# Side-chain substitutions in a nanobody directed at the MPP2 SH3 domain

The target was the SH3 domain of human MAGUK p55 subfamily member 2 (MPP2): PRQVFVKCHFDYDPARDSLIPCKEAGLRFNAGDLLQIVNQDDANWWQACHVEGGSAGLIPSQLLEEKRK

The starting binder was a 124-residue nanobody: QVQLQESGGGLVQPGSSLRLSCAASGFSIDSEMMHWVRQAPGKGPEWVSSIFGRGGYTNYATSVKGRFSISRDNPSKTLYLQMNSLRPEDSAVYYCAAGIPSRDSDGLSAYKYRGQGTQVTVSS

Predicted structure:
């Protein structure tokens, strides 16, 4: 299967995000973290995991972050 | 037609282990976000665990981390929850659910697909 990795450019805390559908399903990350994107089918919420540590959850897509601005 | 059917619940003593199964039909579970959600009498639904992607990327509620393990077998379209060191507060109806939960809905209605539930009772 294709592997997609991203390096994060901002900090993200799902507990503080009013747009995330379920805060408990969200994935917290900091700028500089390396994430593997495991599913991008949804336009707003991607499924991702930390390359180190193995935690997984929802993150905002690039499109969603652009719309927030 | 998408269906999810839970099984494996029962009455057990504190400290026991139990494995729940959720049989899926009508979709491929290897590309879906899959969840276990539980609901105790008189309480709202509580998210327990989710599994992502093809490779078993997982996350857990703090209350069950280290005791519960979510897994799936993609060829058999079956989701599992291994529950170890069960406590009375784990007593609930356990539901299997699929999809990214909707922010516009509460509780179990937030999930695109969900089963009928299986009862787990932990009592001495």
């Amino acid at each position: 299967p294709r592997q997609v990795f991203v390096k994060c450019h901002f900090d993200y805390d799902p507990a503080r995000d009013s747009l995330i559908p379920c805060k408990e399903a969200g994935l917290r990350f900091n700028a500089g973290d390396l994430l593997q994107i495991v599913n991008q089918d949804d336009a707003n919420w991607w499924q991702a995991c930390h390359v180190e540590g193995g935690s997984a959850g929802l993150i905002p897509s690039q499109l969603l972050e652009e719309k927030r601005k | 037609q998408v269906q999810l059917q839970e099984s494996g619940g029962g009455l057990v003593q504190p400290g026991s282990s139990l494995r729940l199964s959720c049989a899926a039909s009508g979709f491929s579970i290897d590309s879906e976000m899959m969840h276990w959600v539980r609901q105790a009498p008189g309480k709202g639904p509580e998210w327990v665990s989710s599994i992502f992607g093809r490779g078993g990327y997982t996350n857990y509620a703090t209350s069950v981390k280290g005791r519960f393990s979510i897994s799936r077998d993609n060829p058999s379209k079956t989701l599992y929850l291994q529950m170890n060191s069960l406590r009375p507060e784990d007593s609930a109806v356990y539901y299997c659910a699929a999809g990214i939960p909707s922010r516009d809905s509460d509780g179990l209605s937030a999930y695109k697909y969900r089963g009928q539930g299986t009862q787990v009772t932990v009592s001495s």

The site comprised target strand residues Val38, Trp45, Gln47, Cys49, Gly57 and Leu58, helical residues Glu24 and Ala25, and loop residues Pro21, Cys22, Gly26, Asp42, Ser55 and Ala56. Numbering is sequential along each chain and follows no antibody scheme.

Every structure and binding outcome came from prediction rather than measurement. Each variant was made from, and compared with, the best design so far, termed the baseline.

## 1. Y57F

The Y57F substitution in the binder's CDR2 was predicted to leave the complex as weak as before. It removed a hydroxyl and kept the ring, but neither design could be placed reliably on the target.

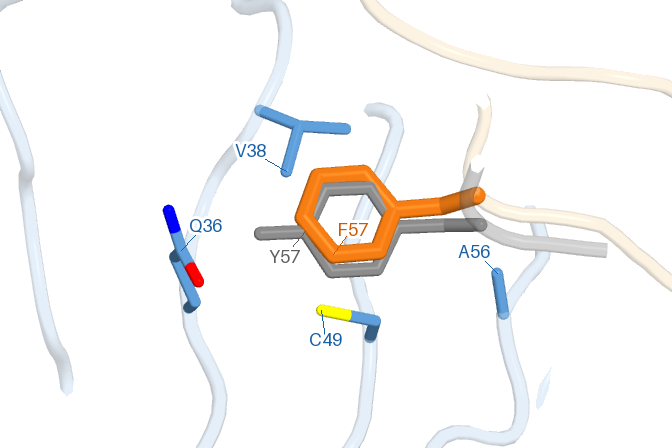
Y57F near target Val38 and Cys49, with the old side chain gray, the new one orange and target residues blue. Dashes in these pictures mark polar contacts in a single prediction; only those that persist from model to model count as bonds in the text.

## 2. Y57S

With Y57S, predicted binding remained equally poor. Exchanging the ring for a small polar side chain produced no defined interface.

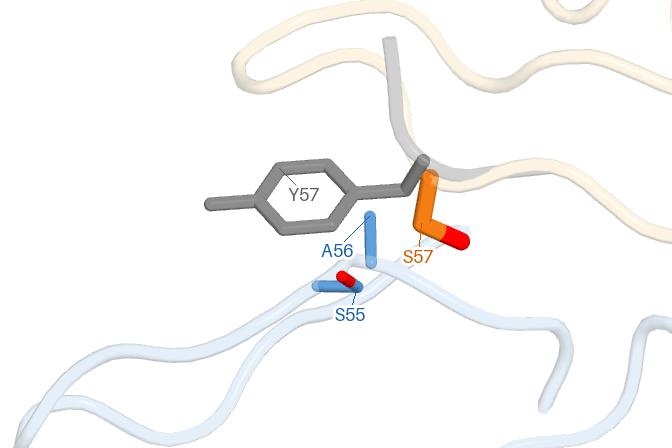
Y57S near target Ser55 and Ala56, with the old binder laid onto the new pose.

## 3. F52L and R103L

After F52L and R103L, the binder was expected to hold the target as loosely as the baseline did. Removing a CDR2 ring and a CDR3 charge left its placement uncertain.

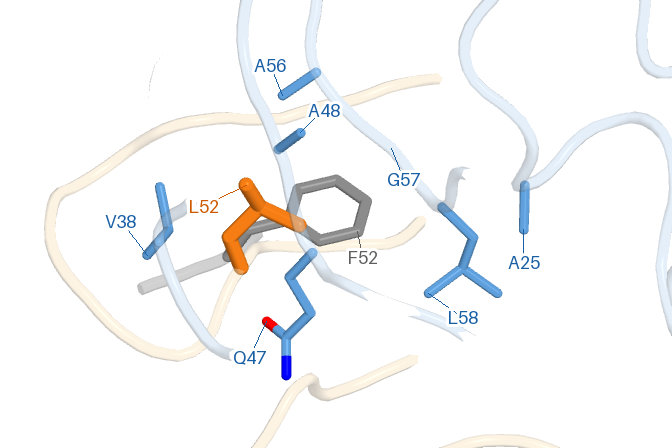
F52L near target Ala25, Gln47 and Leu58.

## 4. S31F, M33F and Y57F

Computationally, the binder carrying S31F, M33F and Y57F bound as poorly as the baseline. The added aromatic surface in CDR1 did not establish a binding mode.

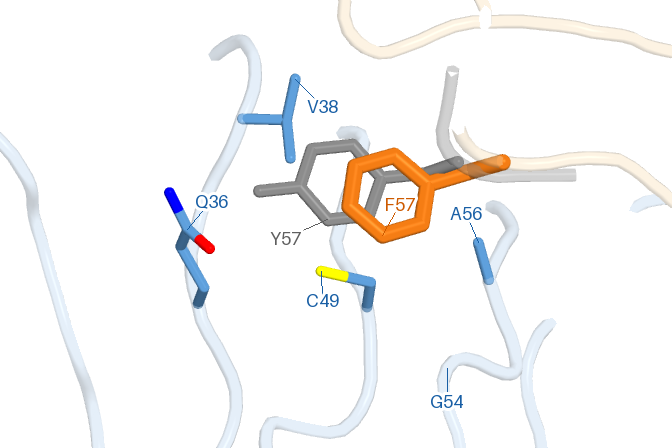
Y57F near target Gln36, Val38 and Cys49.

## 5. F52I

F52I slightly stabilized the modelled complex, and this variant became the baseline. A β-branched side chain replaced the CDR2 ring, but the orientation was still too uncertain for contacts to explain the gain.

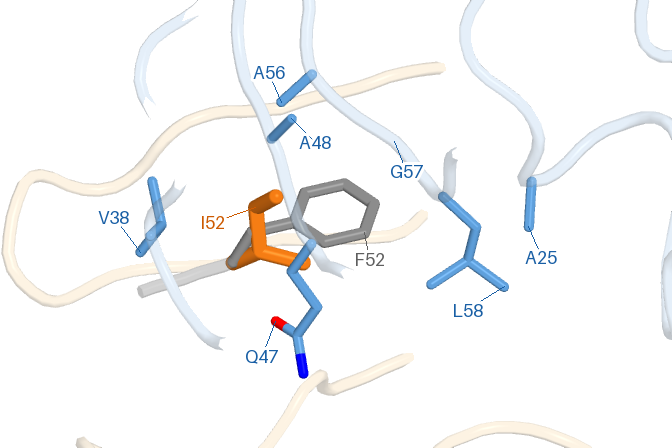
F52I near target Ala25, Gln47 and Gly57.

## 6. Y57F and D106S

With Y57F and D106S, predicted binding held roughly steady. Losing the hydroxyl together with a negative charge in CDR3 left the interface unresolved, and neither substitution was kept.

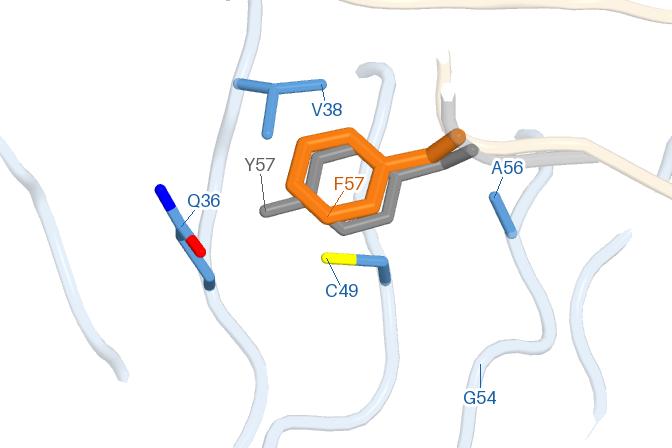
Y57F near target Val38, Cys49 and Ala56.

## 7. S28T, I100V and D106S

After S28T, I100V and D106S, the binder was predicted to hold on about as tightly as the baseline, which was retained. These modest changes in CDR1 and CDR3 yielded no dependable contacts.

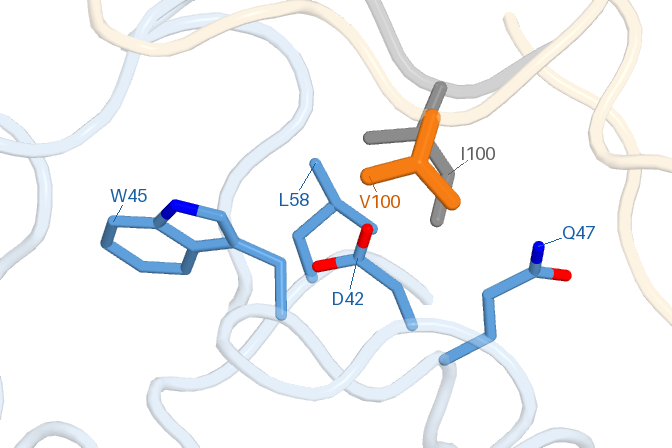
I100V near target Asp42, Trp45 and Leu58.

## 8. M33Y

Computationally, the M33Y variant bound less favorably than the baseline and was discarded. A rigid ring may have been harder to accommodate in CDR1 than flexible methionine, although no reliable structure supported this inference.

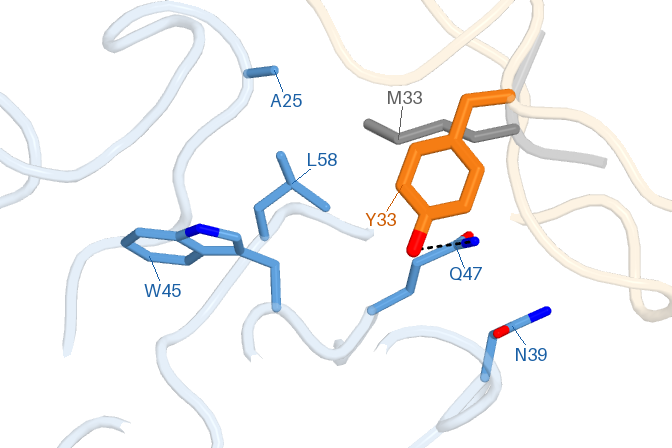
M33Y near target Trp45, Gln47 and Leu58.

## 9. G53L

G53L probably destabilized the modelled complex and was not kept. Leucine could have crowded CDR2 or restricted a backbone conformation open to glycine, but the binding geometry remained undetermined.

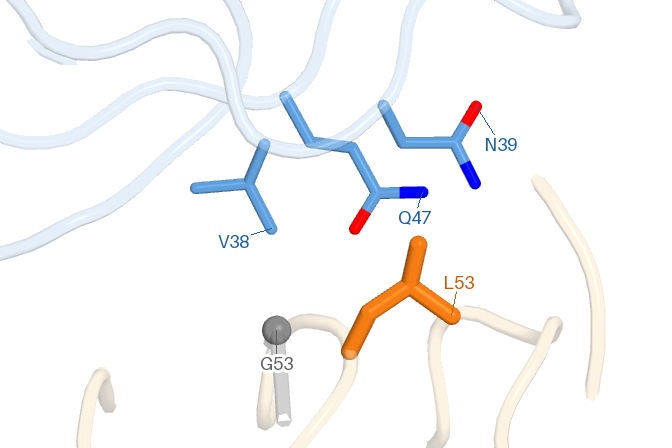
G53L near target Val38, Asn39 and Gln47.

## 10. Y57W and I100V

With Y57W and I100V, predicted binding changed little, and the baseline stood. A larger ring in CDR2 and a shorter side chain in CDR3 did not settle the binder's position.

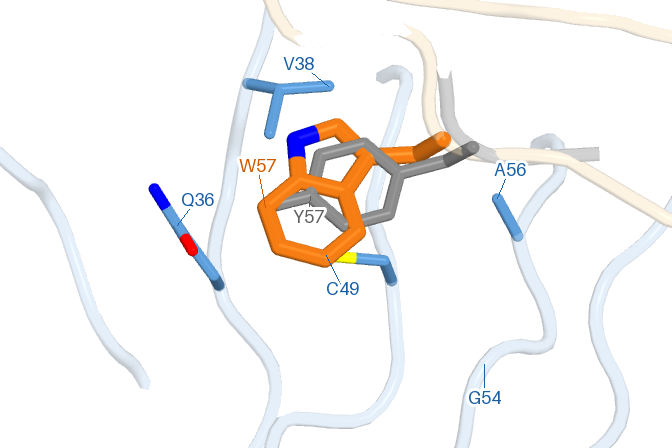
Y57W near target Val38, Cys49 and Ala56.

## 11. I100V

After I100V alone, the binder was expected to hold the target about as tightly as before. One methylene group apparently mattered little in this poorly defined complex, and the baseline still carried only F52I.

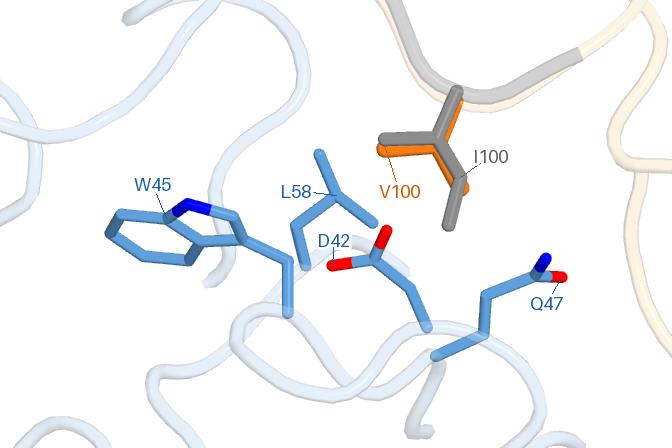
I100V near target Asp42, Trp45 and Gln47.

## 12. I52Y and Y57L

Computationally, the binder carrying I52Y and Y57L bound more favorably and became the baseline. A defined interface emerged, in which binder Tyr52 hydrogen-bonded to the backbone of target Ala25 and lay against Gln47, Ala56 and Gly57. Binder Leu57 met target Val38 and Cys49.

Tyrosine plausibly suited position 52 because its ring could cover small residues while its hydroxyl reached the target backbone, a bond unavailable to phenylalanine, leucine or isoleucine. At position 57, leucine offered a compact hydrophobic partner for a nonpolar patch. Neither substitution was tested alone, so the gain belonged to the pair.

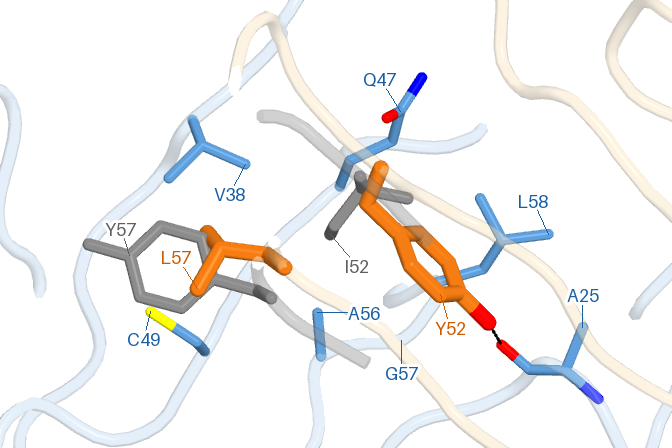
I52Y and Y57L near target Ala25, Val38, Gln47 and Cys49.

## 13. L57W and R103L

L57W and R103L were predicted to destabilize the complex greatly, and both were discarded. In the baseline, binder Leu57 had contacted target Val38 and Cys49, while binder Arg103 had rested against target Leu19 and Pro21. The variant could no longer be positioned reliably. Tryptophan may have been too bulky for the space leucine occupied, although a contribution from R103L could not be excluded.

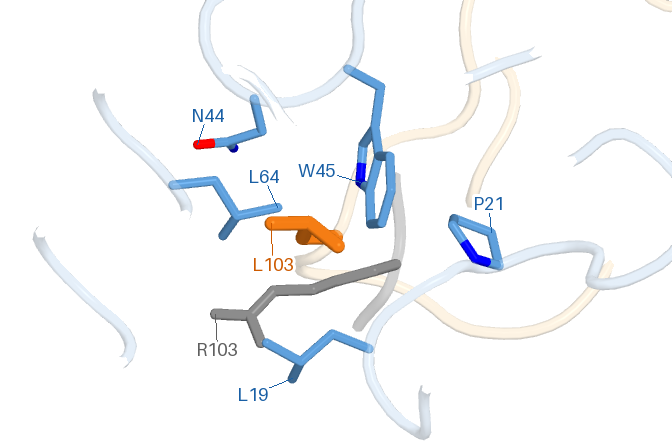
R103L near target Leu19 and Pro21, with the old binder laid onto the new pose.

## 14. I100V, R103G and A110I

With I100V, R103G and A110I, predicted binding improved greatly, and all three CDR3 substitutions entered the baseline. Binder Ile100 had contacted target Asp42 and Leu58, whereas Val100 met Asp42 and Trp45. Binder Gly103 only grazed target Pro21 and lacked the arginine's contact with Leu19. Binder Ile110 lay against that same proline, whereas alanine had made no persistent contact. Elsewhere, binder Pro101 gained a contact with target Leu58, and binder Leu57 lost its contact with target Cys49.

These shifts suggested that CDR3 had repacked, with glycine perhaps freeing the loop and isoleucine supplying hydrophobic surface for the target's proline ring. I100V alone had been neutral on an earlier baseline, but the individual contributions here could not be separated.

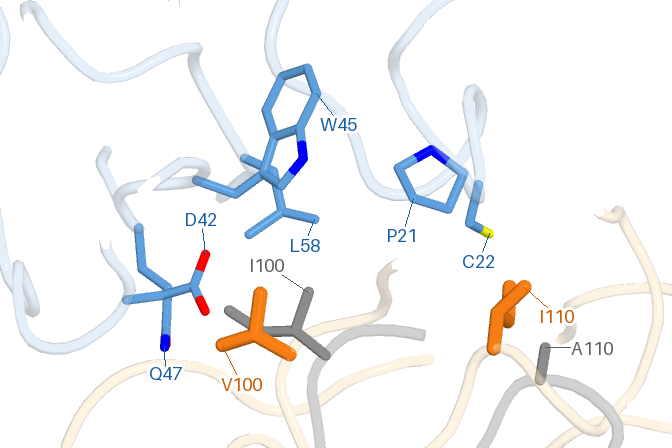
I100V and A110I near target Pro21, Asp42, Trp45 and Leu58.

## 15. T58Y, V100L and I110L

After T58Y, V100L and I110L, the binder was predicted to hold on far more loosely than the baseline, which was retained. Binder Thr58 had formed a backbone-to-backbone hydrogen bond with target Ala56, while binder Val100 and Ile110 had covered target Asp42, Trp45 and Pro21. No dependable interface remained. Each substitution removed a β-branched residue, which may have altered both backbone preferences and packing, but none could be singled out.

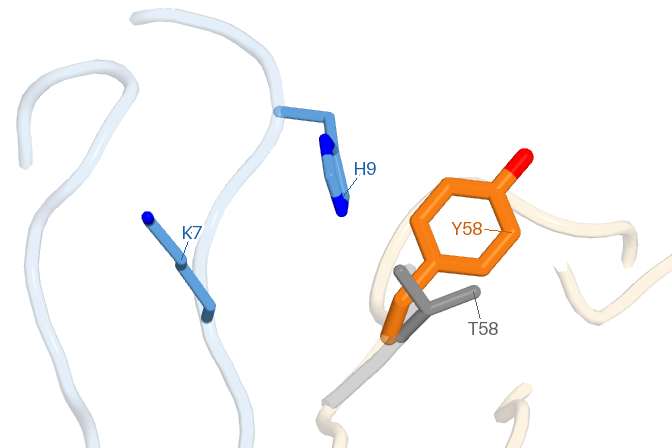
T58Y near target Lys7 and His9, with the old binder laid onto the new pose.

## 16. N59I and V100W

Computationally, the binder carrying N59I and V100W bound far less favorably than the baseline and was discarded. Binder Asn59 had lain against target Ser55, hydrogen-bonding to it and to the Ala56 backbone, whereas the variant had no well-defined placement. Isoleucine lacked the amide for such bonds, and tryptophan may have overfilled the space beside target Asp42 and Trp45. Either change, or both, could have caused the loss.

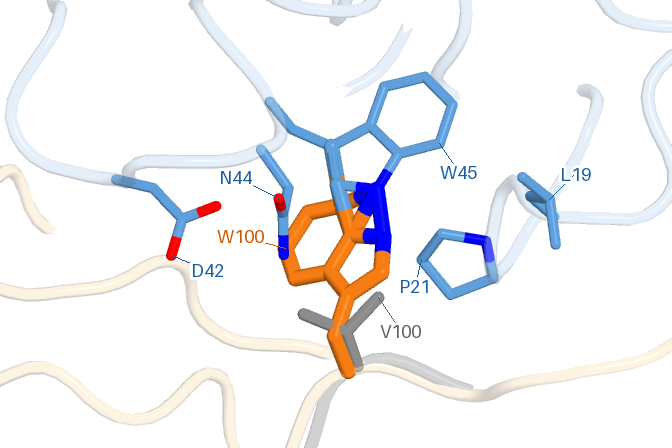
V100W near target Asp42 and Trp45, with the old binder laid onto the new pose.

## The final design and the preferences of the site

The best design overall was variant 14: QVQLQESGGGLVQPGSSLRLSCAASGFSIDSEMMHWVRQAPGKGPEWVSSIYGRGGLTNYATSVKGRFSISRDNPSKTLYLQMNSLRPEDSAVYYCAAGVPSGDSDGLSIYKYRGQGTQVTVSS

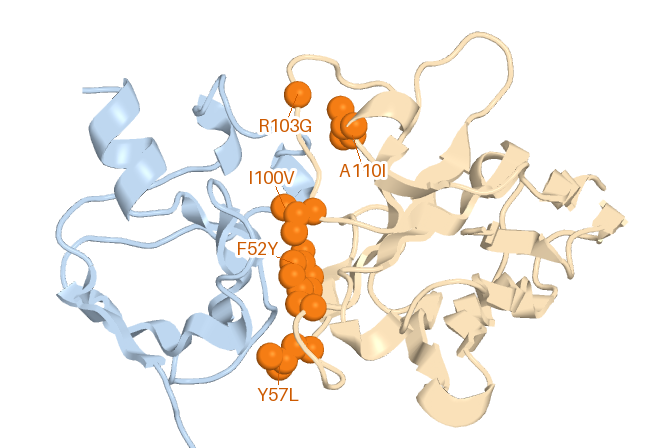
The whole final complex, with the target pale blue, the binder pale orange and side chains that differ from the start as orange spheres.

This design differed from the start by F52Y, Y57L, I100V, R103G and A110I. It was predicted to bind far better, and its interface was modelled with moderate confidence.

The predictions favored a CDR2 that combined hydrogen bonding with compact packing. Binder Tyr52 supplied a ring and a hydroxyl for the target Ala25 backbone, Asn59 an amide for target Ser55 and Ala56, and Leu57 an aliphatic partner for target Val38. The backbones of binder Gly53 and Thr58 bonded to target Gln47 and Ala56, respectively.

Around these bonds, the predictions favored nonpolar side chains. In CDR3, Val100 met target Asp42 and Trp45, and Pro101 and Ile110 covered target Pro21, with glycine at binder position 103. Binder Met33 lay against target Gln47 and Leu58, and framework Trp47 against target Cys22, Glu24 and Ala25.

The predictions disfavored tyrosine at binder position 33 and probably leucine at 53. Once the interface had formed, they also disfavored combinations that enlarged residues 57, 58 or 100 or removed the amide at 59. Overall, they favored preserving the CDR2 hydrogen bonds and covering the neighboring nonpolar patches with side chains of moderate size.